# Designing an antibody Fv against a FAS1-like dehydratase domain-containing protein

Target, from Bacillaceae: MTQLLEGRRSEVVDITVTEQMVRDYLEVIGADMEQLHIPVTMPFIFWHKLETPWLHNAGTLVHGEQAFMTHVPLSIGSTYQCHVEVKRARTKGSMQFLEHVLEVKDGDQLMCESISTIIVIGGGSK

Starting heavy (HC) and light (LC) chains, each numbered sequentially: VH: EVQLVESGGGLVQPGGSLRLSCAASGFIFFILDAHWVRQAPGKGLEWVASIVSFLGLTYYADSVKGRFTISADTSKNTAYLQMNSLRAEDTAVYYCARLRKLFGSYYWGQGTLVTVSS VL: DIQMTQSPSSLSASVGDRVTITCRASQSISSYLAWYQQKPGKAPKLLIYSASTLQSGVPSRFSGSRSGTDFTLTISSLQPEDFATYYCQQRYRIPRTFGQGTKVEIK

Co-folded model of the target and the binder:
Amino acid sequence: MTQLLEGRRSEVVDITVTEQMVRDYLEVIGADMEQLHIPVTMPFIFWHKLETPWLHNAGTLVHGEQAFMTHVPLSIGSTYQCHVEVKRARTKGSMQFLEHVLEVKDGDQLMCESISTIIVIGGGSK
Amino acid sequence: EVQLVESGGGLVQPGGSLRLSCAASGFIFFILDAHWVRQAPGKGLEWVASIVSFLGLTYYADSVKGRFTISADTSKNTAYLQMNSLRAEDTAVYYCARLRKLFGSYYWGQGTLVTVSS
Amino acid sequence: DIQMTQSPSSLSASVGDRVTITCRASQSISSYLAWYQQKPGKAPKLLIYSASTLQSGVPSRFSGSRSGTDFTLTISSLQPEDFATYYCQQRYRIPRTFGQGTKVEIK
């Protein structure tokens, strides 16, 4: 009933990490930084540039656990290939637990990941 | 177009409580942040509280610490401001602001009036 | 706390005038400064963020600049819809403090 969502993935989008983007993120999270740097949590916001149509009309959405992995730090001014994929889906009662992994790549190099558990309540597979 | 709608304002006696809501229409994905800013009659703007929900971060002005609690319900795309132990100086129009897109754009509600008087 | 000192507190101007409003921070805030316009009974409207970046949909007659801890909002040719109160806000540190406002009135 819910296994159809596992493996769903967005198109790959090129995202340039601009100085302005970093400034805006630091402002949002309340950081008081003298020097610009890319926080390890910043890749989550790249989701604003990606399409995840399987979440549209899926029911009530709850943002569950959130984790981040940095393998290679990102650089300001660089462009990365980004996409998000449902790596794991499981059902418990009327809830679906969807592990979304947003991957940030430079060619073949995986730079970092944002791992978001999205819980769908009341929705169902057709 | 997305709109923010504050609600829950009204007249309350000193020491009383109110809960303000900031609901968003048309958002498909979770908000990153919500901010409450107030304006006493005839006065300037004062930041009150902020939440960054996916990081679990909350911030309060010193004038409201211990009395106000900001929270968010991602399933309803709604932020809340629980106001306890209200004082006359809390009388203001309370505005909610939320990031429209990460990069510089904010939605603002039209405000909800809180009047604290005996 | 970072104090934002805004001047003037009010000014009178005619349509077509060039208007300049200044805001001074009590310490460095880098470029983390926003300018807002507020009309009576309405929510504040963001005009400029990051000191000089014009918000989408804001007319090009509005501009912002920075010199150290001094920030300037300029309206190159005042229009009837520009009569309002203007606020600066530092976004560098919490608490995110506002200037006390500048009321722009019809002469």

All structures and binding outcomes here are computed predictions, not measurements.

## HC I31→M/R100→K/L102→F and LC Y92→W

In the starting design, HC L102 rests against target I45 and LC Y92 against target M33, while HC I31 and R100 make no lasting contact. Together, the substitutions are expected to help, and this candidate becomes the parent.

LC W92 reaches target E34 as well as M33, and HC F103 gains target D24. None of the new HC residues engages steadily. The broader tryptophan ring may contribute, but its effect is not isolated.

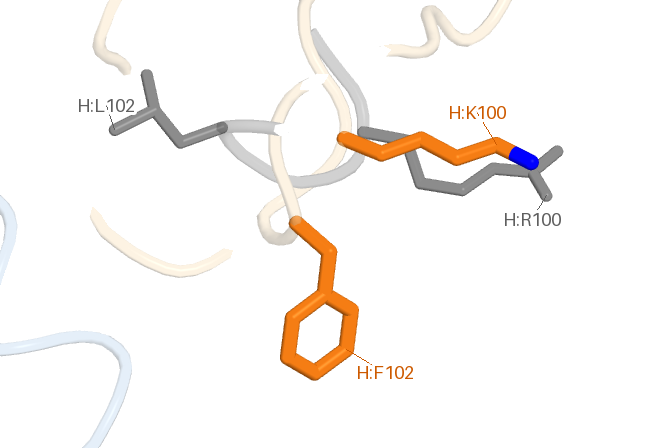
HC L102→F/R100→K, with the old binder laid onto the new pose, old side chains gray and new ones orange; target residues, blue in close-ups, are too distant to be drawn. Only one of the repeated predictions is pictured each time, with dashes for its possible hydrogen bonds; the description keeps to bonds found in a majority of the models.

## LC R96→M

LC R96, in CDR-L3, hydrogen-bonds to the backbone of target E27. Predicted binding is much weaker, so the parent stays.

The model cannot place this candidate reliably. Methionine lacks arginine's charge and hydrogen-bond donors and seems a poor replacement, though that does not make the bond itself indispensable.

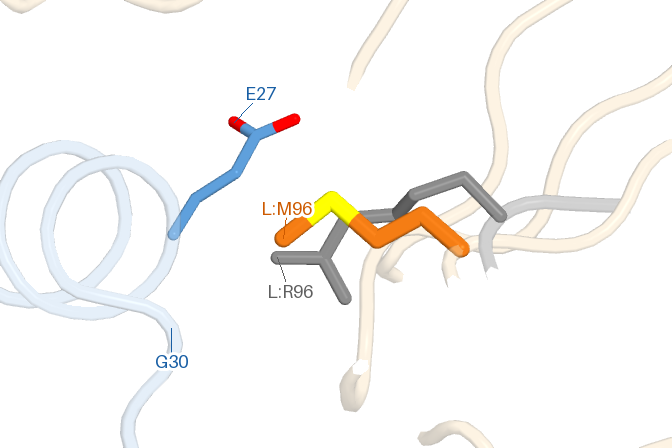
LC R96→M with target E27 and G30.

## HC L55→S and LC R91→N/R93→L

HC L55 touches target I29 and T41. LC R91 forms a salt bridge with target E27, and LC R93 with target D32 and E34. The candidate is predicted to bind far more weakly and is dropped.

No dependable pose emerges. Removing positive charges that face an acidic patch, along with a hydrophobic contact, plausibly explains the loss.

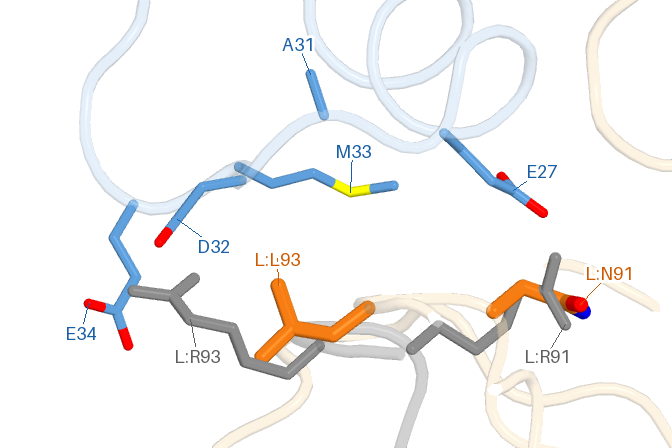
LC R93→L/R91→N with target E27, A31, D32, M33 and E34.

## HC D33→V

HC D33, in CDR-H1, lies against V28 on a target helix. Predicted binding is stronger, and valine is carried forward.

HC V33 touches the same residue, probably sparing the cost of stripping water from a carboxylate beside a nonpolar side chain. HC M31, L55 and Y59 gain packing with target F44, F68 and I29, respectively, while HC L32 leaves target F44.

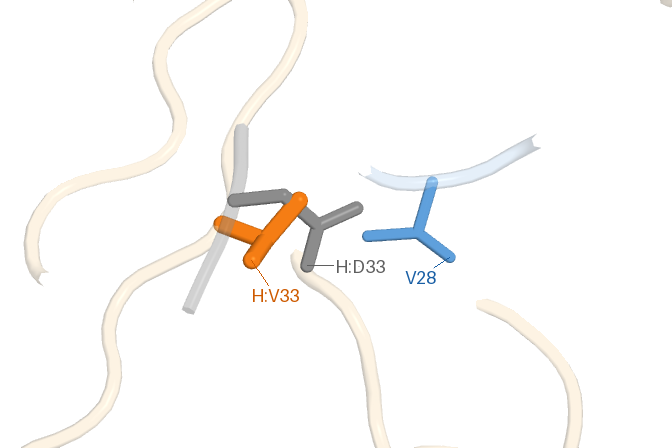
HC D33→V with target V28.

## HC V52→D and LC R91→M/W92→K

HC V52 contacts target I29, LC R91 pairs with target E27, and LC W92 covers target M33 and E34. These substitutions are expected to hurt badly, and the parent is retained.

The binding geometry becomes uncertain. A charge beside target I29 and the removal of the partner for target E27 are both plausible causes.

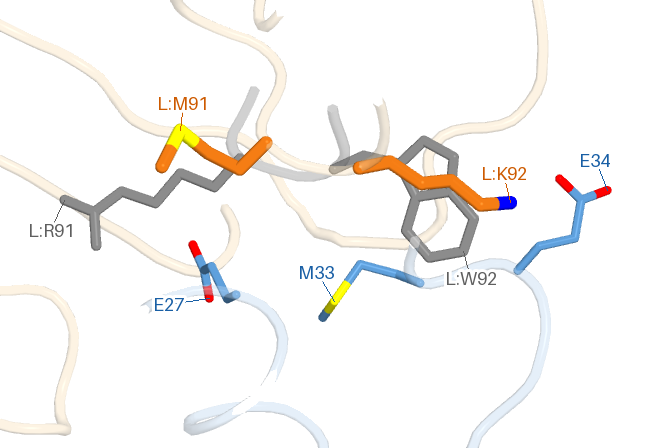
LC W92→K/R91→M with target E27, M33 and E34.

## HC F30→N/V33→F/L99→F and LC R91→A

HC F30 nestles among target F44, W47, H63 and I118. HC V33 and L99 flank target V28, and LC R91 bridges to target E27. Predicted binding is far weaker, so nothing is kept.

HC N30 and F99 disengage, while HC F33 still meets target V28. LC A91 touches target E27 but cannot pair with its charge. The vacated hydrophobic patch and missing salt bridge probably both matter.

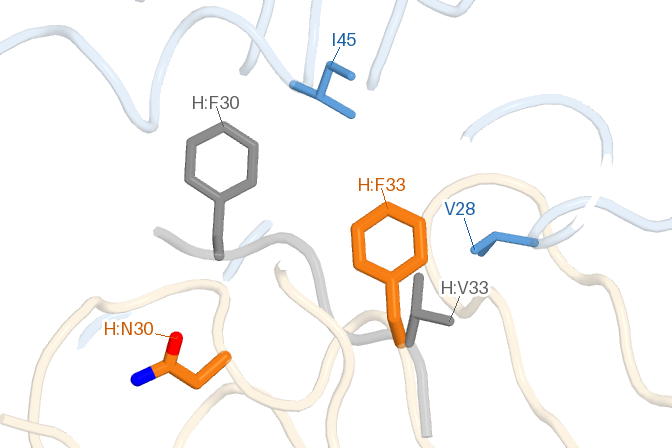
HC F30→N/V33→F with target V28 and I45, the old binder laid onto the new pose.

## HC F30→Y/Y59→R and LC R96→Y

HC F30 occupies the patch around target W47. HC Y59 lies along target I29 and G30, hydrogen-bonding to the I29 backbone, and LC R96 bonds to the target E27 backbone. Predicted binding is essentially unchanged, and the parent stands.

HC Y30 loses target I118 but gains a backbone hydrogen bond with target H63, and HC F29 picks up target L61, V62 and H63. HC R59 preserves the bond to target I29. LC Y96 only grazes target E27 and G30, so the arginine's bond appears dispensable here, perhaps offset by the gains.

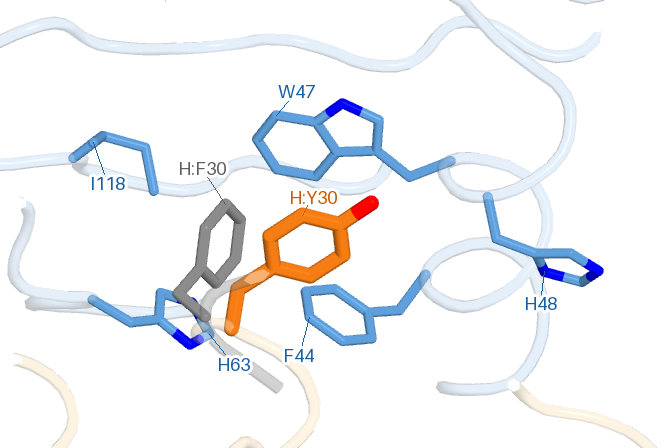
HC F30→Y with target F44, W47, H48, H63 and I118.

## HC F29→L/V52→D/F54→L/L99→F

HC F29 touches target W47, HC V52 target I29, HC F54 target Y25 and F44, and HC L99 target V28. The candidate is predicted to bind much more weakly and is set aside.

The pose shifts: HC L54 moves to target T41, Q66 and F68, and HC F30 loses target W47, H63 and I118. HC D52 remains against target I29, a likely chemical mismatch, although no single cause is established.

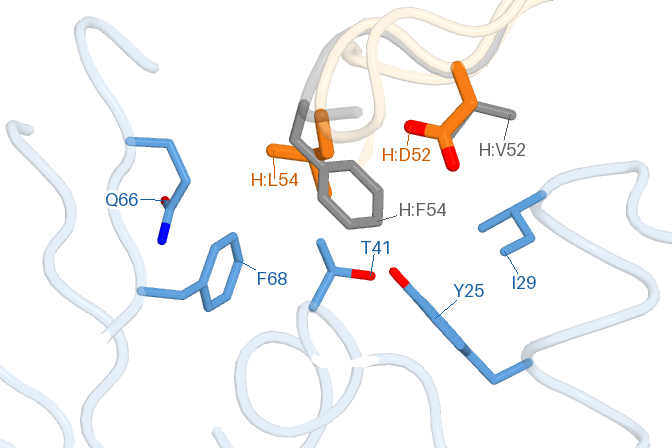
HC F54→L/V52→D with target Y25, I29, T41, Q66 and F68, the old binder laid onto the new pose.

## HC L57→V/F102→Y and LC R93→W

HC L57 brushes target I29, HC F102 now sits against target Y25, V28 and I45, and LC R93 pairs with target E34. The combination is expected to hurt and is not adopted.

HC V57 loses touch, HC Y102 turns to target H48, and LC W93 lies against target D32 without a salt bridge. Lost hydrophobic burial and charge pairing may share responsibility.

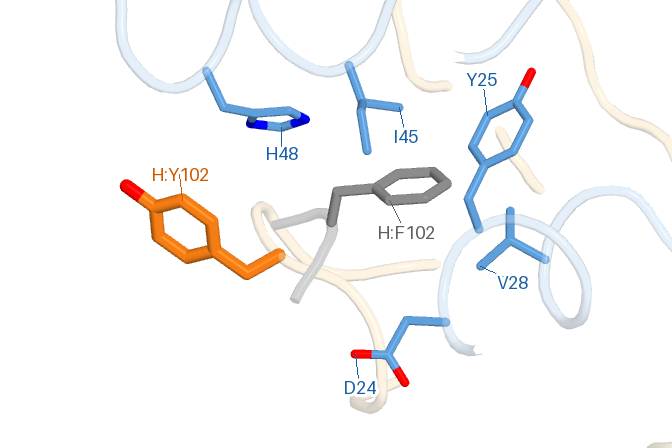
HC F102→Y with target D24, Y25, V28, I45 and H48.

## HC F30→L and LC Y32→V/I94→Y

HC F30 contacts target F44, W47, H63 and I118, and LC Y32 contacts target R23, E27 and M33. LC I94 has no regular partner. This candidate is predicted to bind more tightly and becomes the parent.

HC L30 keeps the same neighbors, suggesting that the patch needs no aromatic ring. LC V32 gives up target R23. LC Y94 hydrogen-bonds to the target V28 backbone and rests on target G30, while HC M31, V52 and L57 gain packing. Recruiting an idle position may help, but the substitutions share the credit.

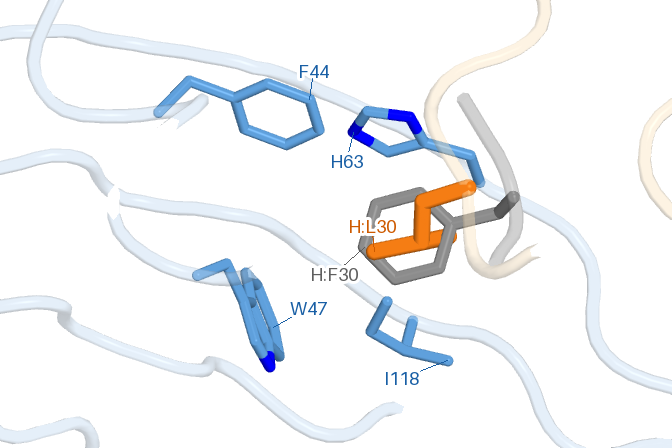
HC F30→L with target F44, W47, H63 and I118.

## HC L55→N and LC R93→S/Y94→F

HC L55 lies among target I29, T41 and F68. LC R93 bridges to target D32 and E34, and LC Y94 bonds to the target V28 backbone. Predicted binding is much weaker, leaving the parent in place.

HC N55 and LC S93 fall out of contact. LC F94 retains target G30 but, lacking the hydroxyl, loses the hydrogen bond. Any of these losses could contribute.

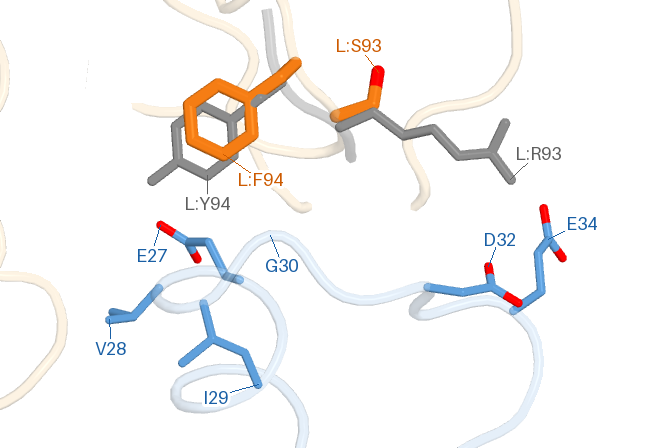
LC Y94→F/R93→S with target E27, V28, I29, G30, D32 and E34.

## HC F29→I/M31→T/F102→Y/F103→K

In this parent, HC F29 touches target I118, HC M31 and F102 both touch target I45 and H48, and HC F103 spans target M21, D24 and I45. The substitutions are expected to hurt and are discarded.

HC I29 disengages, HC T31 moves to target F44, and HC Y102 meets target Y25, V28 and I45. HC K103 only skims target D24, suggesting that an opposite charge does not automatically replace a ring's broad packing.

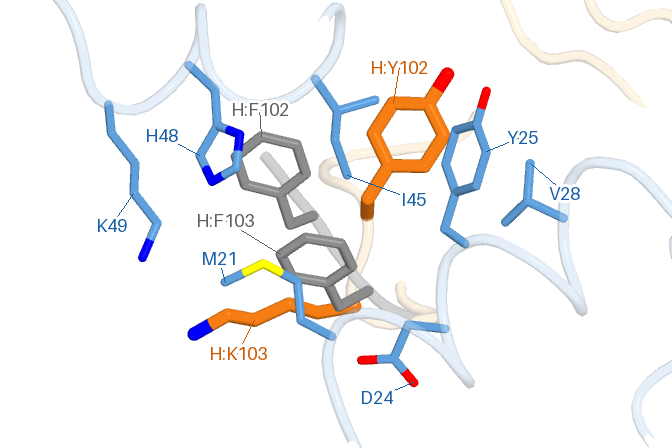
HC F102→Y/F103→K with target M21, D24, Y25, V28, I45, H48 and K49.

## HC F54→N and LC S50→G/R91→K

HC F54 leans on target Y25 and F44, LC S50 grazes target Q20, and LC R91 pairs with target E27. The candidate is predicted to bind more weakly, so the parent remains.

LC K91 preserves the salt bridge, and LC G50 loses contact. HC N54 keeps target F44 and hydrogen-bonds to target H63, but leaves target Y25. That bond may not repay the lost packing, which also extends to HC L30, M31 and V52.

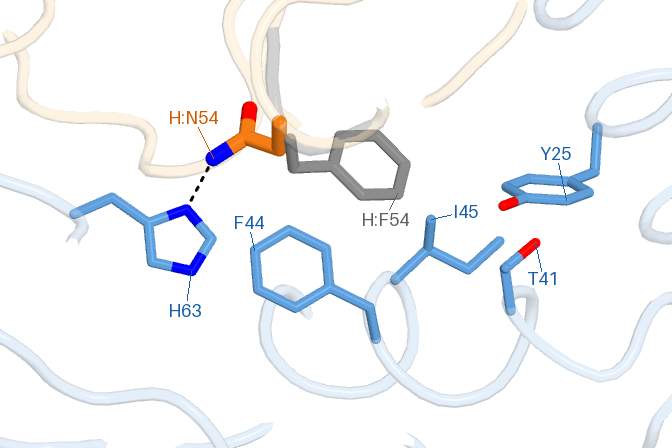
HC F54→N with target Y25, T41, F44, I45 and H63.

## HC L55→E/Y59→P and LC R91→I

HC L55 contacts target I29, T41 and F68, HC Y59 bonds to the target I29 backbone, and LC R91 bridges to target E27. Predicted binding is far weaker, and the candidate is dropped.

HC E55 hydrogen-bonds to target Y25 and T41, but probably pays for placing a charge in largely nonpolar surroundings. HC P59 disengages, and LC I91 touches target E27 without balancing its charge.

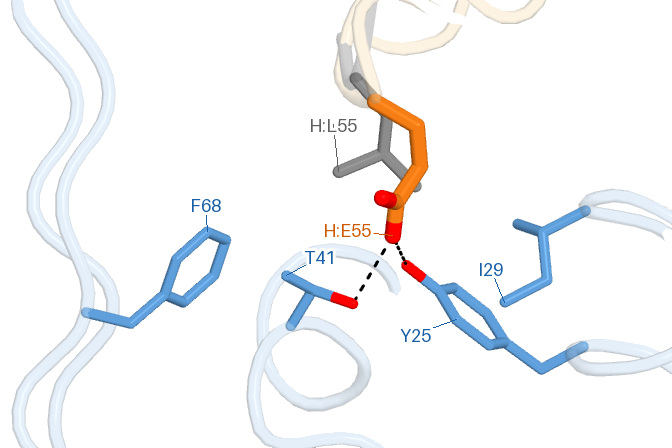
HC L55→E with target Y25, I29, T41 and F68.

## HC M31→I/L57→N/K101→H/F103→V

HC M31 touches target I45 and H48, HC L57 touches target I29, HC K101 brushes target H48, and HC F103 covers target M21, D24 and I45. These substitutions are expected to hurt greatly, and the parent is kept.

HC I31 meets target F44 and I45, HC N57 bonds to the target I29 backbone, and HC H101 makes no lasting contact. HC V103 scarcely reaches target D24, so valine seems too short to replace the ring.

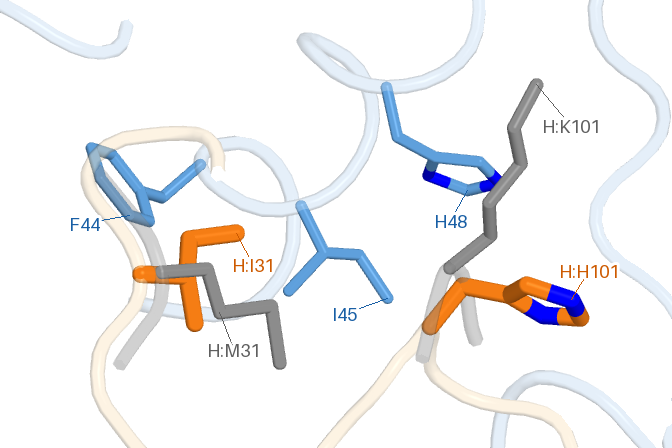
HC M31→I/K101→H with target F44, I45 and H48.

## The final design and what the target wants

The best design carries HC F30→L/I31→M/D33→V/R100→K/L102→F and LC Y32→V/Y92→W/I94→Y. It is predicted to bind far more tightly than the start, with a confidently modelled interface.

Final sequences: VH: EVQLVESGGGLVQPGGSLRLSCAASGFIFLMLVAHWVRQAPGKGLEWVASIVSFLGLTYYADSVKGRFTISADTSKNTAYLQMNSLRAEDTAVYYCARLKKFFGSYYWGQGTLVTVSS VL: DIQMTQSPSSLSASVGDRVTITCRASQSISSVLAWYQQKPGKAPKLLIYSASTLQSGVPSRFSGSRSGTDFTLTISSLQPEDFATYYCQQRWRYPRTFGQGTKVEIK

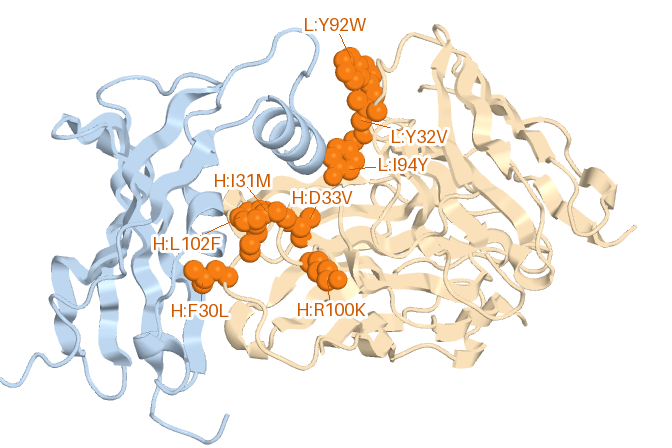
The final complex, with the target pale blue, the binder pale orange and side chains that differ from the start as orange spheres.

The predictions favor a hydrophobic heavy-chain surface. The clearest case is valine over aspartate at HC 33, facing target V28. HC 30 suits leucine or an aromatic residue against target F44, W47 and H63. HC V52, L55 and L57 surround target I29, HC F54 meets target Y25 and F44, and HC M31, F102 and F103 cover target I45.

On the light chain, they favor positive charge at LC 91 and 93, opposite target E27, D32 and E34. LC W92 covers target M33, while LC Y94 and R96 and HC Y59 hydrogen-bond to the backbone of target E27 to I29.

The predictions argue against methionine at LC 96, uncharged residues at LC 91 or 93, small polar or charged residues at HC 30, 52, 54 or 55, and losing the ring at HC 103. Apart from HC D33→V and LC R96→M, these preferences are inferred from combined substitutions and are less certain.